Scientist: The target is an AMP-binding protein from Methanosarcina sp., possibly a single domain of it: MIIDAYITEHARKTPHQTALEDGKNSISYSCLDEDINIIASSLTDFEHCRFAILAESGMHYIKILMAVYRSGNIAIPLPIELPGLSLERILDAACINNIIATKKQYLRFEDGFFERFGTVIVVSSDTSVKILRKEIKAETNTSEMRLVLYTSGT

The starting nanobody, with both chains numbered sequentially: QVKLEESGGGSVQTGGSLRLTCAASGRSISDYLMGWFRQAPGKEREFVSGIYRSGRITGYADSVKGRFTISRDNAKNTVDLQMNSLKPEDTAIYYCAADEVALPGSGYLDFEYWGQGTQVTVSS

Backbone model:
């Protein structure tokens, strides 16, 4: 991905330059690159695996998204504004077994929402990573998308 | 910071019952997932039971399902493990643990806070 190469290059060349800013906080290229590597190191055993991302918008979302990419995996961002039952419907339809959540989003759920996943990873605000469960499954290619995936919206 | 102290351990005959209590101090456990773990001599520490913050979701190791019941009382700041139909293989040091981020029944042992343990001995 061109964006990941851009981050890596600027972490070397302009390490102290601001990479991301959200009105309260900013992060330099070197700190961003380092945080992405910390998260990506938790994913080294996965290859071409799909990861649901349950993260609030902002710096943590970007770090997790880029870490999934940098580790050679596939990111499936979830719309966090939806209630857990709606998220479960999306996850069932996509057959997703792996999830990475921020601690903030993890704490929103008590009803066993995370028990459905074989792999559960939680990233705290200080970028520390906790692997709660790890089950590596080979991802099988579907030969065809269903032609009749409709009209669930409305 | 939370500090955990286990009590209720002791010796009992096979088929007997014991109730362990983990008393927490320093902070309320209402924000913590709580777990019980055990370690027999010469063996690694293993998961026994866990309970989510609300108390509605619990987990058990297969070896104790149907015999052990975990419960919590956030007002008293305690977590209990009711152990029934005890067997000699249940003999171990039992530890209480707390973490904000854990998954009951996952076998995950990287909890942030641990008690010092209480001995349970089940004789034939």
């Amino acid at each position: 991905m061109i964006i990941d190469a851009y981050i890596t290059e600027h972490a070397r060349k302009t390490p102290h330059q601001t990479a991301l800013e959200d009105g309260k906080n900013s992060i330099s290229y070197s700190c961003l690159d380092e945080d992405i590597n910390i998260i990506a190191s938790s994913l080294t055993d996965f290859e071409h695996c799909r990861f649901a991302i349950l993260a609030e918008s902002g710096m943590h979302y970007i770090k997790i998204l880029m870490a999934v990419y940098r580790s050679g995996n596939i990111a499936i961002p979830l719309p966090i504004e939806l209630p857990g039952l709606s998220l479960e419907r999306i996850l069932d339809a996509a057959c997703i077994n792996n999830i990475i959540a921020t601690k903030k989003q993890y704490l929103r759920f008590e009803d066993g929402f995370f028990e459905r996943f074989g792999t559960v990873i939680v990233v705290s605000s200080d970028t520390s990573v906790k692997i709660l469960r790890k089950e590596i499954k080979a991802e099988t290619n579907t030969s065809e998308m269903r032609l009749v995936l409709y009209t669930s919206g409305t | 910071q939370v500090k955990l102290e286990e009590s209720g351990g002791g010796s009992v005959q096979t088929g007997g019952s014991l109730r362990l209590t983990c008393a927490a101090s320093g902070r309320s456990i209402s924000d913590y997932l709580m777990g019980w773990f055990r370690q027999a001599p010469g063996k690694e520490r293993e998961f026994v039971s866990g309970i989510y913050r609300s108390g509605r979701i619990t987990g058990y190791a297969d070896s104790v399902k149907g015999r052990f019941t975990i419960s919590r009382d956030n007002a008293k700041n305690t977590v209990d493990l009711q152990m029934n139909s005890l067997k000699p293989e249940d003999t171990a040091i039992y530890y209480c643990a707390a973490d904000e981020v854990a998954l009951p029944g996952s076998g995950y042992l990287d909890f942030e806070y641990w008690g010092q343990g209480t001995q349970v001995t089940v004789s034939s």

Colleague: All structures and binding outcomes here are computed, and none has been measured in an experiment.

Scientist: What happens with leucine in place of the binder's Arg53 and glutamine in place of its Glu100?

Colleague: Predicted affinity falls sharply, and the variant has no reliable binding position. Arg53 in CDR2 had a salt bridge with the target's Glu110, and Glu100 in CDR3 had one with the target's Lys103. Neutral side chains can make neither, which may explain the loss, though the two mutations can't be separated. The starting design remains the reference.

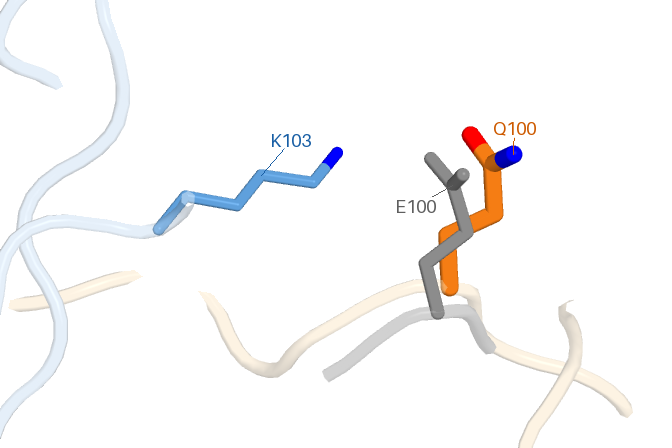
Glutamine in place of Glu100 near the target's Lys103, overlaid on the earlier pose, with the old side chain gray, the new one orange and target residues blue. Here and below, any dashes link polar atoms that lie close in one sampled model; the text goes by what most predictions agree on, which may be fewer bonds.

Scientist: And asparagine in place of the binder's Asp110, in CDR3?

Colleague: Predicted binding is stronger, and this becomes the reference. Both residues only graze the target's Lys130, so the local contacts don't explain it. Over in CDR2, Tyr52 shifts its packing from the target's Glu110 to Glu115, and Ser54 gains a backbone hydrogen bond to the target's Asp111. Removing the charge may let the binder sit a little differently.

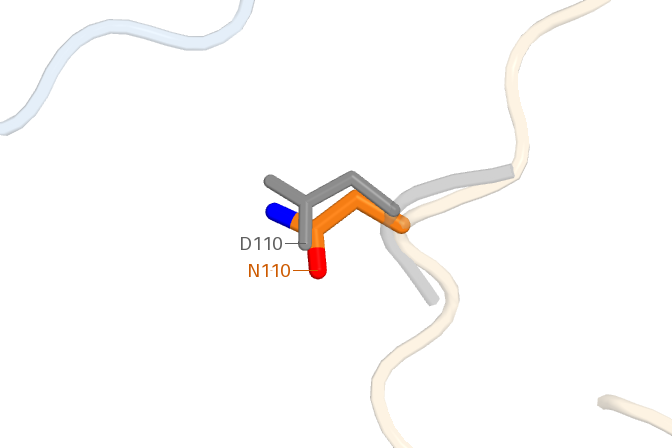
Asparagine in place of the binder's Asp110, with no target residue near enough to draw.

Scientist: How about phenylalanine in place of both Val101 and Ala102 in CDR3?

Colleague: The modelled interface deteriorates badly, leaving no trustworthy pose. Val101 was nestled among the target's Lys103, Tyr106, Val122, Lys130 and Leu132, while Ala102 made a backbone hydrogen bond to that same tyrosine. Two large rings probably overfill a space suited to small side chains, although either might be enough.

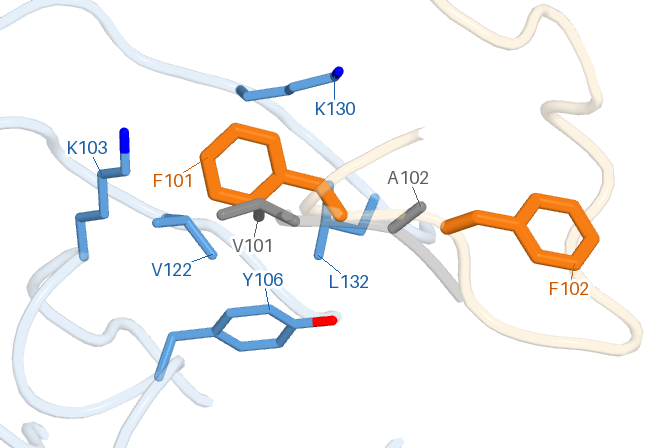
Phenylalanines in place of Val101 and Ala102, with the target's Lys103, Tyr106, Val122, Lys130 and Leu132.

Scientist: What about lysine in place of the binder's Gly55, with arginine in place of its Tyr108?

Colleague: That is computed to be highly unfavorable, and no dependable complex emerges. Gly55 in CDR2 only brushed the target's Asp111, whereas Tyr108 in CDR3 lay against the target's Lys130, Ile131 and Leu132. Arginine would bring positive charge to a stretch already rich in it, and lysine could strain a turn that relies on glycine. Either could be responsible.

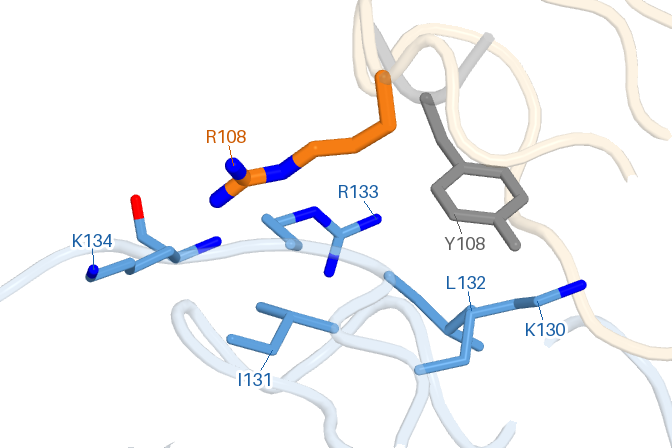
Arginine in place of Tyr108, beside the target's Lys130 through Lys134.

Scientist: Suppose CDR2 takes phenylalanine in place of Tyr52 and threonine in place of Gly55.

Colleague: The predicted effect is strongly negative, with the binder's placement left uncertain. Tyr52 rested on the target's Asp111 and Glu115 and hydrogen-bonded to the latter, and phenylalanine lacks the hydroxyl for that bond. Threonine also restricts the backbone far more than glycine does. Both steps that replace Gly55 fare poorly, but neither isolates it.

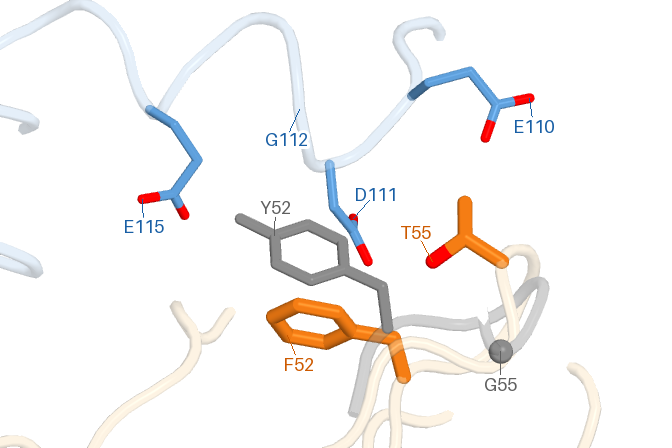
Phenylalanine in place of Tyr52 and threonine in place of Gly55, with the target's Glu110, Asp111, Gly112 and Glu115.

Scientist: What does aspartate in place of the binder's Ser106 do?

Colleague: Predicted binding is much weaker, and the variant finds no convincing position. This CDR3 serine was hydrogen-bonded to the backbone of the target's Leu132. Aspartate cannot donate a hydrogen bond as a hydroxyl does, and this reference may have nothing to make up for that.

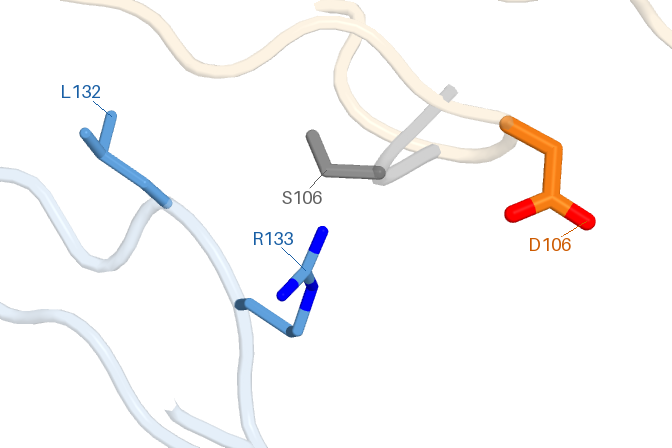
Aspartate in place of Ser106, overlaid on the earlier pose beside the target's Leu132 and Arg133.

Scientist: And arginine in place of Ser54, in CDR2?

Colleague: Predicted affinity falls. Serine made two hydrogen bonds to the target's Asp111, one through the backbone. Arginine keeps the backbone bond and trades the other for packing and a salt bridge with Asp111, while the binder's Arg53 gains a hydrogen bond to the backbone of the target's Phe109. Those contacts look attractive and don't explain the drop. Perhaps a short, well-placed hydroxyl is worth more here than a long, flexible charge.

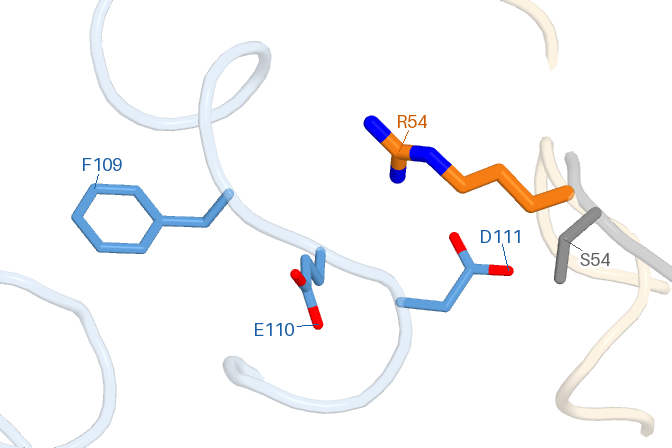
Arginine in place of Ser54, with the target's Phe109, Glu110 and Asp111.

Scientist: What comes of valine in place of the binder's Ile29 and tyrosine in place of its Leu103?

Colleague: The pair is computed to be very unfavorable, with no well-defined binding mode. Ile29 in CDR1 had no lasting contact with the target, but Leu103 in CDR3 sat among the target's Phe114, Val120, Leu132 and Arg133. A longer, polar-tipped ring in that largely hydrophobic patch is the likelier cause, though an indirect effect of the valine is possible.

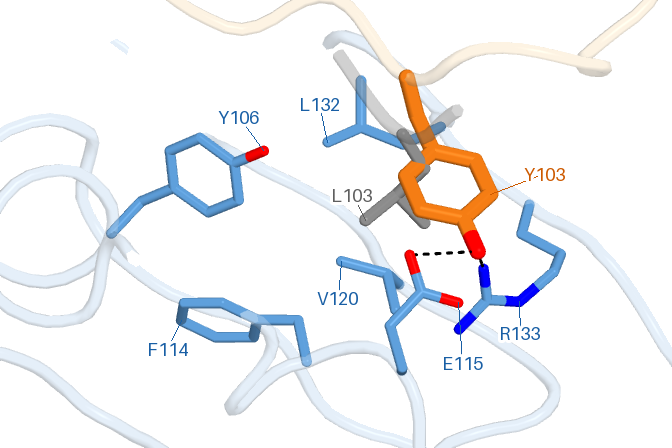
Tyrosine in place of Leu103, with the target's Tyr106, Phe114, Glu115, Val120, Leu132 and Arg133.

Scientist: How does isoleucine do in place of both the binder's Leu33 and its Tyr108?

Colleague: The modelled interface improves, and both mutations enter the reference. In CDR1, Ile33 lightly touches the target's Tyr106, where leucine had no regular contact. Ile108 keeps tyrosine's contacts with the target's Ile131 and Leu132 but exchanges Lys130 for Arg133. The binder's Asn110 now leans on Lys130, and Val101 stops packing against it. A compact hydrophobic side chain may suit this strand, but the credit belongs to the pair.

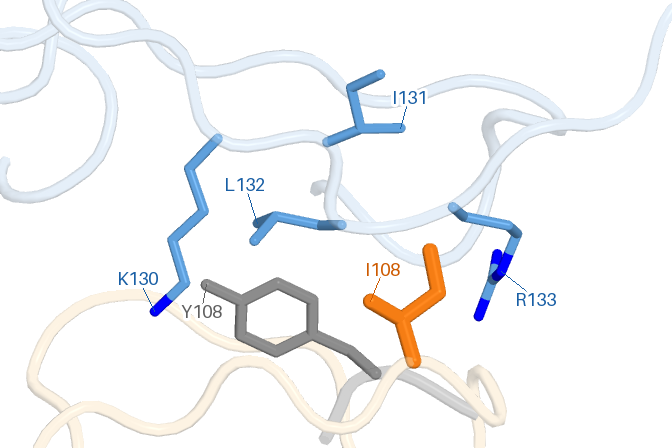
Isoleucine in place of Tyr108, with the target's Lys130, Ile131, Leu132 and Arg133.

Scientist: On this reference, what about aspartate in place of the binder's Ser106?

Colleague: Predicted binding is weaker, though this time there is a pose to examine. Serine bonded to the backbone of the target's Leu132 and rested against Arg133. Aspartate forms a salt bridge with Arg133, but gives up the hydrogen bond and sits near the target's Glu115, a like charge. The binder's Val101 regains its packing on Lys130. In this setting the costs seem to outweigh the salt bridge.

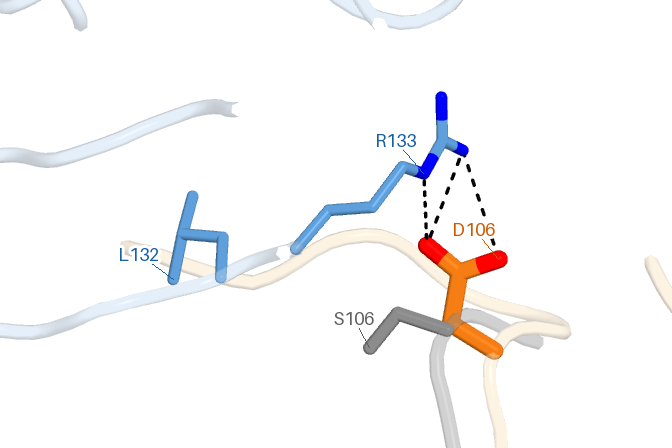
Aspartate in place of Ser106, next to the target's Leu132 and Arg133.

Scientist: And valine in place of the binder's Ile57, along with aspartate in place of Ser106?

Colleague: Predicted affinity drops steeply. Aspartate again trades the bond to the target's Leu132 for a salt bridge with Arg133, and Val57 in CDR2 lies against the target's Asp111 just as isoleucine did. The loss exceeds that with aspartate alone, suggesting that isoleucine's extra carbon matters, although the contacts don't show how.

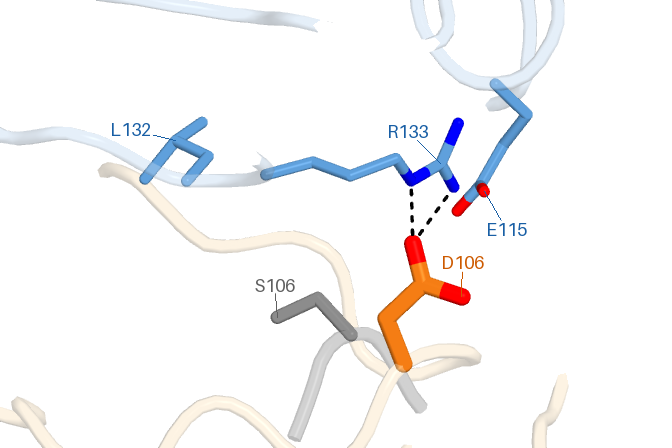
Aspartate in place of Ser106, with the target's Glu115, Leu132 and Arg133.

Scientist: What about methionine in place of the binder's Tyr52?

Colleague: The predicted effect is negative. Methionine still touches the target's Asp111, but loses both the packing and the hydrogen bond with Glu115. As this mutation comes alone, it supports the idea that tyrosine's ring and hydroxyl help hold CDR2 against the target.

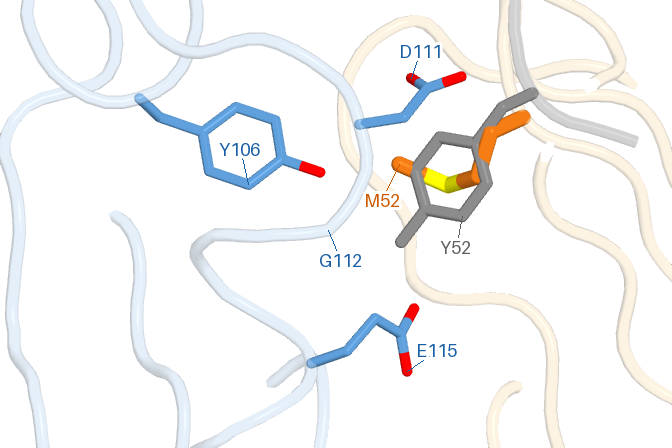
Methionine in place of Tyr52, with the target's Tyr106, Asp111, Gly112 and Glu115.

Scientist: And lysine in place of Leu109, in CDR3?

Colleague: Predicted affinity is about the same, so the reference stays. Neither side chain keeps in contact with the target. Nearby, the binder's Val101 picks up the target's Lys130 and its Asn110 picks up Leu132, while its Leu103 loses Phe114 and its Ile108 loses Leu132. These shifts may roughly cancel.

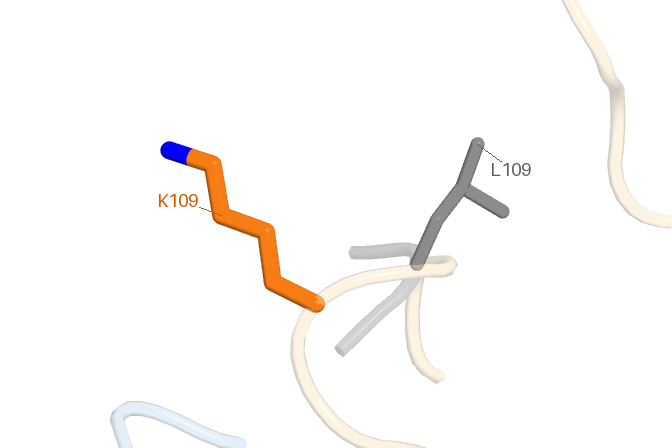
Lysine in place of Leu109, with the old binder overlaid on the new pose and no target residue near enough to draw.

Scientist: What if aspartate goes in place of both the binder's Arg56 and its Ser106?

Colleague: The modelled interface deteriorates. Arg56 in CDR2 had a salt bridge with the target's Asp111 in the starting design, but by now neither it nor its replacement holds a contact. Asp106 again pairs with the target's Arg133 without serine's bond to Leu132. The outcome resembles that of Asp106 alone, so reversing the charge at 56 shows no clear effect of its own.

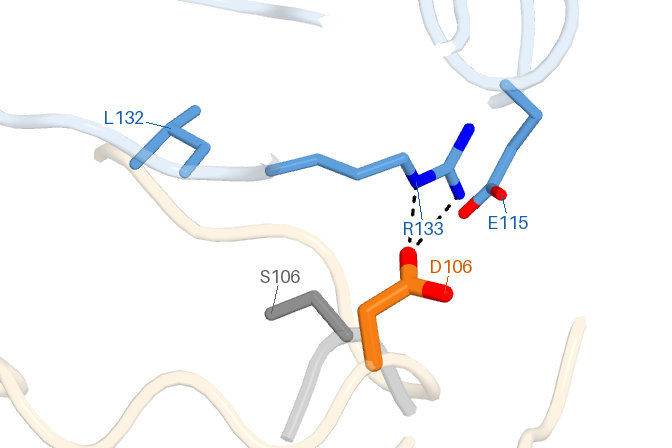
Aspartate in place of Ser106, shown with the target's Glu115, Leu132 and Arg133.

Scientist: How about aspartate in place of the binder's Ser106 with lysine in place of its Leu109?

Colleague: Predicted affinity rises, making this the reference. Asp106 lies against the target's Arg133 and forms the salt bridge, still close to Glu115, while Lys109 just reaches the target's Lys130. The binder's Asn110 shifts its packing from Lys130 to Leu132 and hydrogen-bonds to the Leu132 backbone, and Ile108 comes off that leucine.

Alone, the aspartate was unfavorable and the lysine neutral, so the predicted gain depends on the combination. Asn110 may take over the bond that serine supplied, making the salt bridge a net benefit. Lysine may also offset the loop's added negative charge.

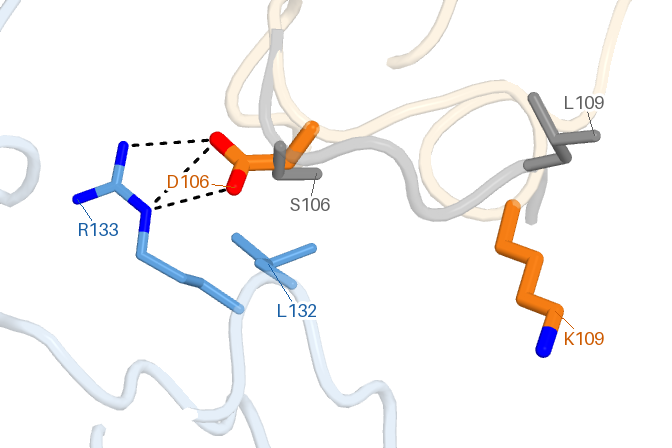
Aspartate in place of Ser106 and lysine in place of Leu109, with the target's Leu132 and Arg133.

Scientist: And tryptophan in place of the binder's Tyr52, with isoleucine in place of its Asp106?

Colleague: Predicted binding is far weaker, and no credible pose remains. Tyr52 lay across the target's Asp111, Gly112 and Glu115, hydrogen-bonding to the last, and a bulkier ring may not reproduce that fit. Isoleucine would remove the repulsion from Glu115, but also the salt bridge with the target's Arg133. The two effects can't be disentangled.

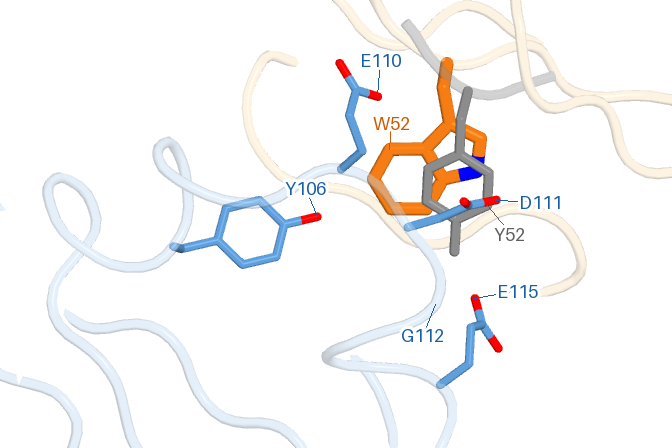
Tryptophan in place of Tyr52, with the target's Tyr106, Glu110, Asp111, Gly112 and Glu115.

Scientist: Which design comes out best overall?

Colleague: The one carrying Ile33, Asp106, Ile108, Lys109 and Asn110. Its predicted binding is much stronger than the starting design's, though the modelled interface is only moderately certain.

Its sequence is: QVKLEESGGGSVQTGGSLRLTCAASGRSISDYIMGWFRQAPGKEREFVSGIYRSGRITGYADSVKGRFTISRDNAKNTVDLQMNSLKPEDTAIYYCAADEVALPGDGIKNFEYWGQGTQVTVSS

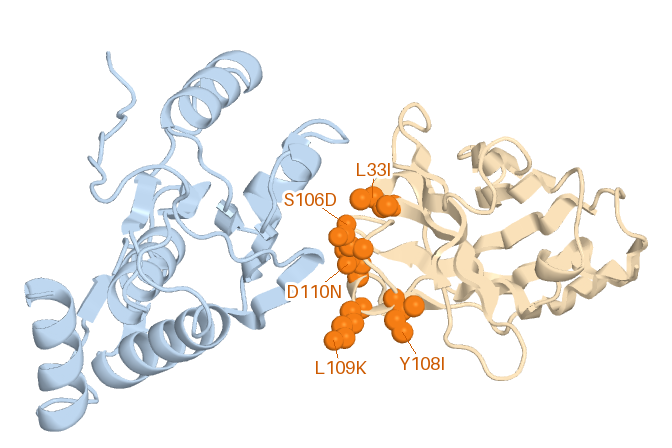
The whole final complex, with the target pale blue, the binder pale orange and side chains that differ from the start as orange spheres.

Scientist: So what does this target want from a binder?

Colleague: The predictions favor modestly sized aliphatic side chains at the center of CDR3: Val101 against the target's Tyr106, Val122 and Leu132, and Leu103 against its Phe114, Val120 and Leu132, with a small Ala102 between them. Around these, the binder's Asp99, Glu100 and Asp106 pair with the target's Lys130, Lys103 and Arg133, respectively. Asp106 is favored only alongside Lys109, where Asn110 bonds to the backbone of the target's Leu132. The isoleucines at 33 and 108 are supported as a pair.

In CDR2, they favor Tyr52 for its hydrogen bond to the target's Glu115, with Arg53, Ser54 and Ile57 gathered around the target's Asp111.

They argue against replacing Tyr52 and, less certainly because those mutations came in pairs, against aromatic rings at binder positions 101 to 103, replacing Gly55, shortening Ile57, arginine at 108, or neutralizing Arg53 and Glu100. They also discourage giving up a hydrogen bond for a salt bridge unless another residue can make good the loss.